The target was the peptidase S74 domain of the tail spike protein from a K1-specific Escherichia phage.

Target sequence: SDADHKYGISSINTKVLKAWSRVGFKQYGLNSEAERNLDSIHFGVLAQDIVAAFEAEGLDAIKYGIVSFEEGRYGVRYSEVLILEAAYTRHRLDKLEEMYATN

Starting binder sequence: MSLKEVFEEMRRDFQRGQALVQAAAESGQASPEEAEELRQEIGEQFGRFVRLLFAAQRGEDDFN

In silico complex, binder last:
Amino acid sequence: SDADHKYGISSINTKVLKAWSRVGFKQYGLNSEAERNLDSIHFGVLAQDIVAAFEAEGLDAIKYGIVSFEEGRYGVRYSEVLILEAAYTRHRLDKLEEMYATN
Amino acid sequence: MSLKEVFEEMRRDFQRGQALVQAAAESGQASPEEAEELRQEIGEQFGRFVRLLFAAQRGEDDFN
Repeated sequence: SDADHKYGISSINTKVLKAWSRVGFKQYGLNSEAERNLDSIHFGVLAQDIVAAFEAEGLDAIKYGIVSFEEGRYGVRYSEVLILEAAYTRHRLDKLEEMYATN
Repeated sequence: MSLKEVFEEMRRDFQRGQALVQAAAESGQASPEEAEELRQEIGEQFGRFVRLLFAAQRGEDDFN
């Protein structure tokens, strides 16, 4: 998106990538759906797991916008999660490419 | 960046990963066993990404 509307632009911190690598994927039902007699199973990640993984790297997950905490409730911003997963994947591919380079 | 653009970048990256492993196997830099393990890992990563994409498309996260 437009750089003219942003500040402090840099590469993603590798500690963020390391923290992200520790977050497991989960499946679950939603309480709001159960209240409406809907029992679908969803795939996702837990905000609490992201917070714990970031804390292990000395990072505050709330500051990063990937999770939020409002009115006693955690949330996950999946648009941010998708970008982070994509960056992590590219990071791993760059390392794989370096491993097999003839240098 | 839109969800479609993120998906297309990720799809290209997974294809890149498969090509890297194939080239390493053909050159002998990766054993057949090592290459197969890497292919499975790359495929699993793509599967996880697709699940995250579905979560984002549902708008069902706690704040979206």

All structures and outcomes described here are a model's predictions, plausible but untested by experiment.

The first mutant binder had aspartate in place of Leu52 and serine in place of Leu53, both on its second helix. Leu52 had nestled among the target's Phe25, Tyr78, Val81 and Glu85, while Leu53 grazed target Leu82. The predicted effect was negative, so the starting design remained the reference. No reliable binding pose emerged, probably because polar groups are costly to bury against a largely hydrophobic surface.

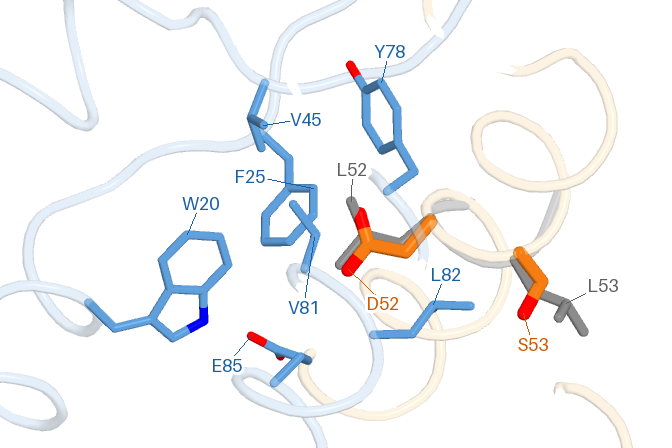
Aspartate and serine (orange) in place of Leu52 and Leu53 (gray), with target residues (blue) including Phe25, Tyr78 and Leu82. The close-ups each come from a single predicted structure, whose polar contacts are dashed; only those that persist from model to model count as bonds in the text.

Next came isoleucine in place of Gln29, methionine in place of both Leu52 and Ala55, and tryptophan in place of Asp62. Gln29 had hydrogen-bonded to the backbone of target Tyr100, Leu52 and Ala55 had touched target Tyr78, and Asp62 had made only glancing contacts. The combination was predicted to be deleterious. Its pose was uncertain, leaving the cause unresolved.

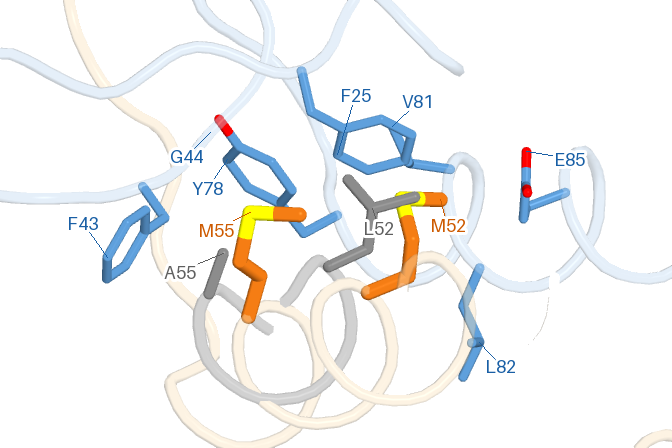
Methionines in place of Leu52 and Ala55, with target Phe25, Phe43 and Tyr78.

The third mutant carried glutamine in place of Met10, on the first helix, and leucine in place of Phe63, in the tail. Met10 had lain against target Ala86 and Thr89, and Phe63 against target Ser68 and Gly75. The predicted effect was positive, and this became the reference. Gln10 stayed against target Thr89, Leu63 met target Arg73, and the binder's Asp13 and Ala56 gained packing on target Arg90 and Tyr78, respectively. The helices may have seated better, though neither substitution could be credited alone.

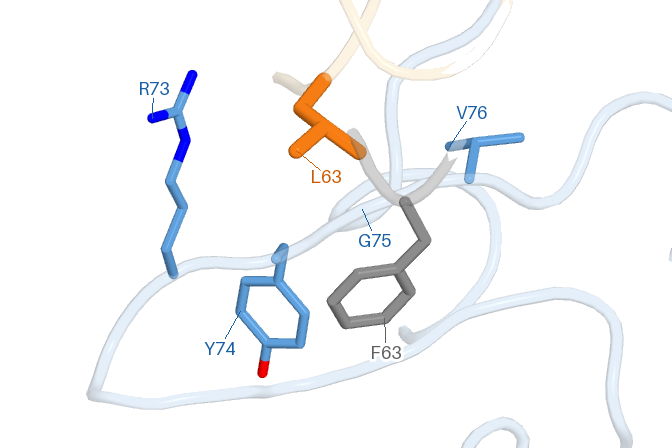
Leucine in place of Phe63, with the old binder overlaid on the new pose beside target Arg73 to Val76.

Glutamine in place of Arg51, which had touched target Phe43, was then paired with histidine in place of Leu52, in the hydrophobic patch around target Val81. This pair was predicted to be strongly deleterious. The binder could not be placed with confidence; histidine's polar ring plausibly suited the patch poorly.

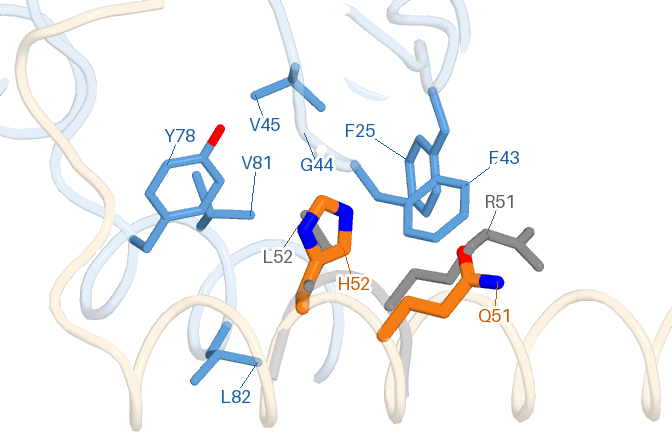
Histidine in place of Leu52 and glutamine in place of Arg51, with target Phe25, Phe43 and Tyr78.

The fifth mutant had tryptophan in place of Leu52, methionine in place of Ala56, tyrosine in place of Arg58 and glutamine in place of Asn64. Leu52 and Ala56 had shared target Tyr78 and Leu82, while Arg58 and Asn64 hydrogen-bonded to the target backbone at Phe43 and Val45. The predicted effect was strongly negative. No dependable pose was found, perhaps because two enlarged side chains crowded one helix face.

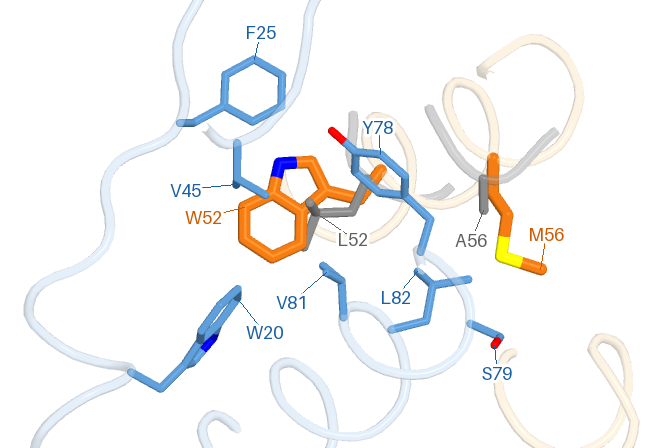
Tryptophan in place of Leu52 and methionine in place of Ala56, with target Phe25, Tyr78 and Leu82.

Arginine in place of Ala55, which had touched target Tyr78, came with phenylalanine in place of Leu63, which had touched target Arg73. Together they were predicted to be neutral, and the reference stood. Both contacts survived, and Arg55 hydrogen-bonded to the backbone of target Phe43, but packing lost by the binder's Leu38, Leu52 and Ala56 may have offset the gains.

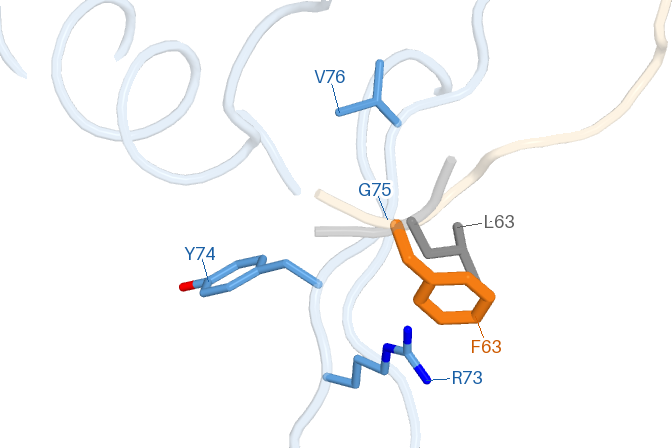
Phenylalanine in place of Leu63, with target Arg73 to Val76.

The seventh mutant combined arginine in place of Ala23, isoleucine in place of both Arg51 and Ala55, and phenylalanine in place of Leu53. Ala23 had lacked a steady partner; Arg51, Leu53 and Ala55 had touched target Phe43, Leu82 and Tyr78, respectively. Predicted to be beneficial, this set became the reference. Ile51 now met target Phe25, Phe53 and Ile55 kept their predecessors' partners, and Arg23 only brushed target Thr102. Fuller nonpolar coverage of the patch probably outweighed the loss of binder Arg58's contacts.

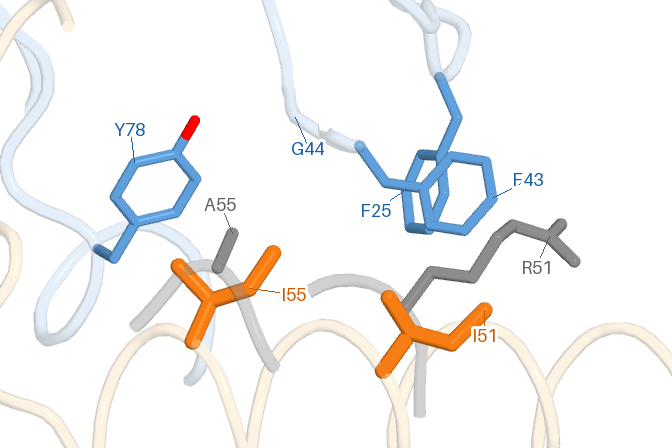
Isoleucines in place of Ala55 and Arg51, with target Phe25, Phe43 and Tyr78.

Serine in place of Gln29, valine in place of Phe49, and tyrosine in place of both Gln45 and Leu52 followed. Gln29 had rested on target Tyr100, Phe49 on target Leu82 and Glu85, and Leu52 in the hydrophobic patch, while Gln45 scarcely reached the target. The predicted effect was negative. Tyr45 hydrogen-bonded to target Arg92 and Tyr52 extended to target Trp20 and Val45, but Ser29 and Val49 made only faint contact. The tyrosines' added reach apparently did not repay the packing lost.

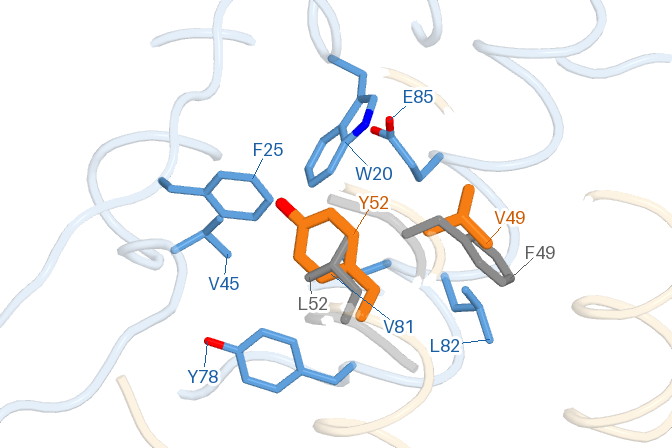
Tyrosine in place of Leu52 and valine in place of Phe49, with target Trp20, Phe25, Leu82 and Glu85.

The ninth mutant had valine in place of Ala56, which had touched target Tyr78, and isoleucine in place of Asp62, which had shared a backbone hydrogen bond with target Val76. The pair was predicted to be strongly beneficial and was carried into the reference. Val56 spanned target Tyr78 and Leu82, Ile62 lay against target Gly75 and Arg77, and binder Leu52 regained target Leu82. Valine may have filled a small gap while isoleucine gave the tail a nonpolar anchor, but their contributions were not separated.

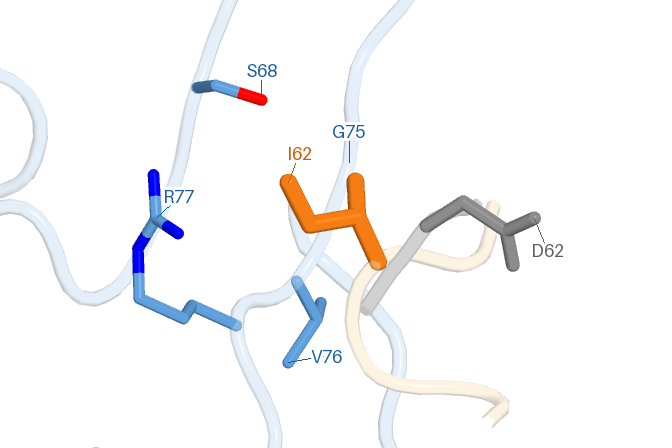
Isoleucine in place of Asp62, with target Gly75, Val76 and Arg77.

Methionine in place of Leu20 was then joined by valine in place of both Gln29 and Phe49, and tryptophan in place of Phe53. Leu20 had touched target Leu96 and Glu97, Gln29 had hydrogen-bonded to the target backbone at Tyr100 and Ala101, and both phenylalanines had covered target Leu82. This mutant was predicted to be deleterious. Met20 kept the same partners, but Val29 lacked the hydrogen bonds, and Val49 and Trp53 only skimmed the target, losses that likely explained the decline.

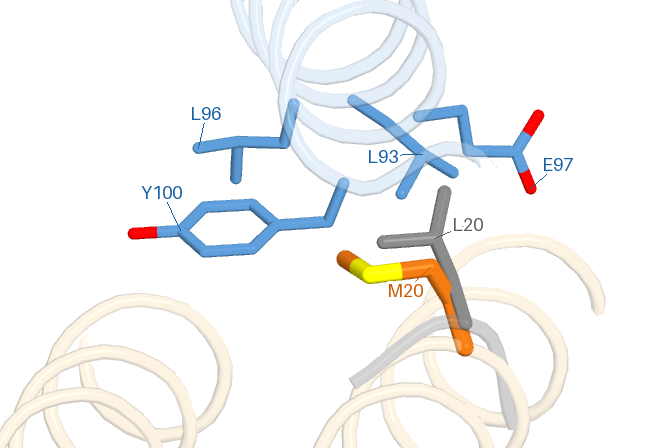
Methionine in place of Leu20, with target Leu93, Leu96, Glu97 and Tyr100.

The eleventh mutant had isoleucine in place of Leu20, which had rested on target Leu96 and Glu97, and alanine in place of Glu44, which had no lasting contact. The predicted effect was neutral, and neither was kept. Ile20 preserved leucine's contacts and Ala44 stayed off the interface, which probably explained the indifference.

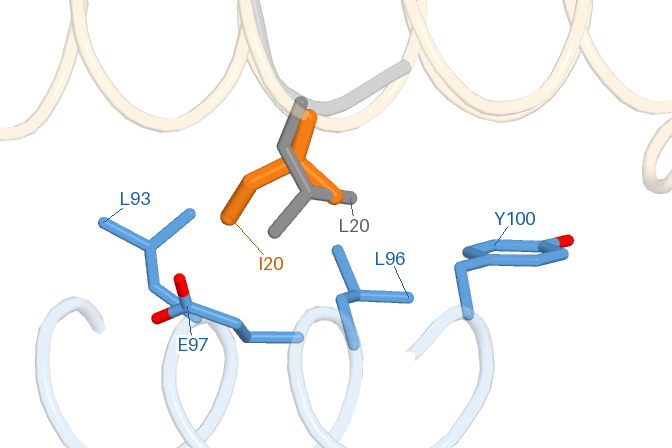
Isoleucine in place of Leu20, with target Leu96 and Glu97.

Isoleucine in place of Leu20 was also tried with methionine in place of Glu9, then without a steady partner. This was predicted to be neutral, leaving the reference unchanged. Ile20 packed as before, and Met9 merely grazed target Ala86 and Arg90, presumably too lightly to matter.

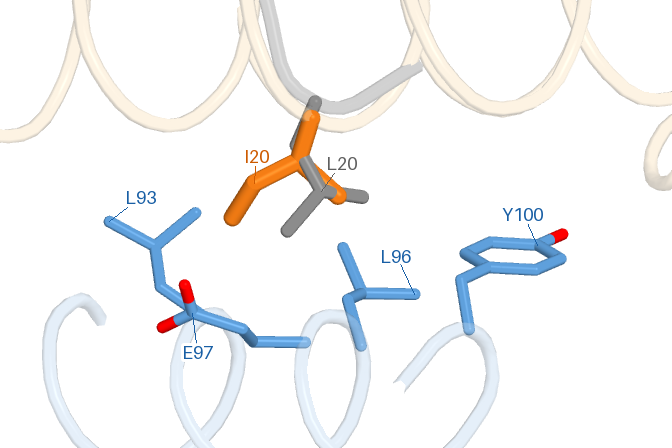
Isoleucine in place of Leu20, shown with target Leu93, Leu96 and Glu97.

Another mutant had threonine in place of Gln29, tryptophan in place of Arg48, valine in place of Phe49 and lysine in place of Asn64. Gln29 had engaged target Tyr100 and Ala101, Arg48 had formed a salt bridge with target Glu85, Phe49 had covered target Leu82, Glu85 and Ala86, and Asn64 had made only light contacts. The predicted effect was strongly negative. Trp48 packed against target Phe25 and Phe43, and Lys64 against target Arg73, but the salt bridge vanished and Thr29 and Val49 hardly reached their partners. These losses probably compounded one another.

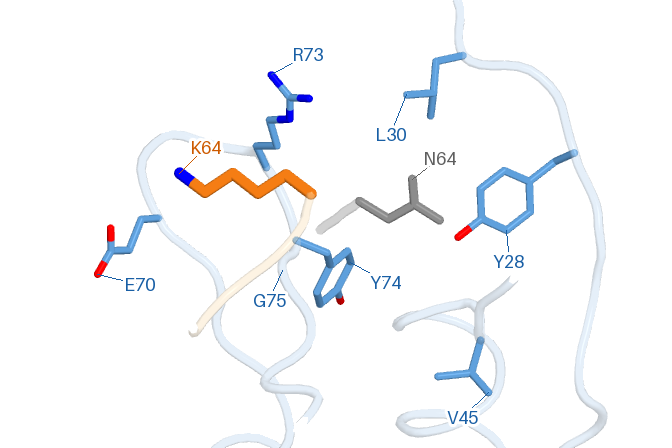
Lysine in place of Asn64, with target Tyr28, Val45 and Arg73.

Isoleucine in place of Leu20, beside target Leu96 and Glu97, was next paired with aspartate in place of Glu60, which had brushed target Tyr78. The predicted effect was neutral, and the reference was retained. Both new residues kept the old contacts, suggesting that these conservative exchanges mattered little.

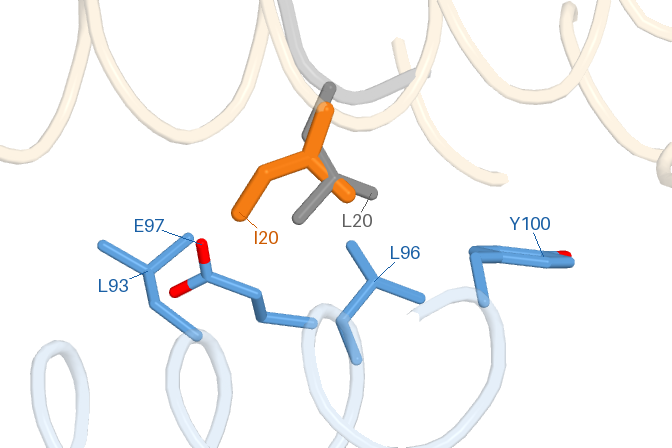
Isoleucine in place of Leu20, alongside target Leu96, Glu97 and Tyr100.

The best design overall was the ninth mutant, which had accumulated Gln10, Arg23, Ile51, Phe53, Ile55, Val56, Ile62 and Leu63. Its predicted advantage over the start was large, and its interface was modelled with confidence.

Final binder sequence: MSLKEVFEEQRRDFQRGQALVQRAAESGQASPEEAEELRQEIGEQFGRFVILFFIVQRGEDILN

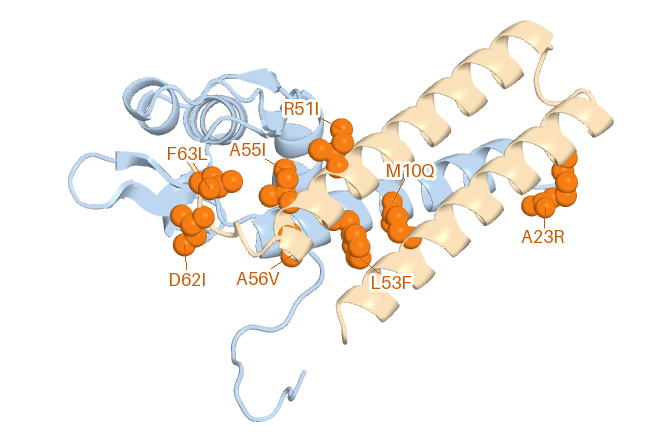
The final complex, with the target pale blue, the binder pale orange and the substituted side chains as orange spheres.

The predictions favored a hydrophobic face on the binder's second helix, set against target Phe25, Tyr78, Val81 and Leu82: phenylalanine at 49 and 53, leucine at 52, and branched aliphatic residues at 51, 55 and 56. In the tail, they favored nonpolar residues at 62 and 63 beside Asp61, which hydrogen-bonded to target Tyr78 and Ser79. Binder position 20 accepted leucine or isoleucine. Polar contacts completed the modelled interface, with binder Gln10 and Gln29 hydrogen-bonding to target Thr89 and Tyr100, and salt bridges joining binder Asp13 to target Arg90, Arg16 to target Asp94 and Glu97, Glu41 to target Arg92, and Arg48 to target Glu85. The predictions argued against replacing the binder's Leu52 or Gln29, or shrinking its Phe49: every such mutant fared worse, although none of those substitutions was tested alone.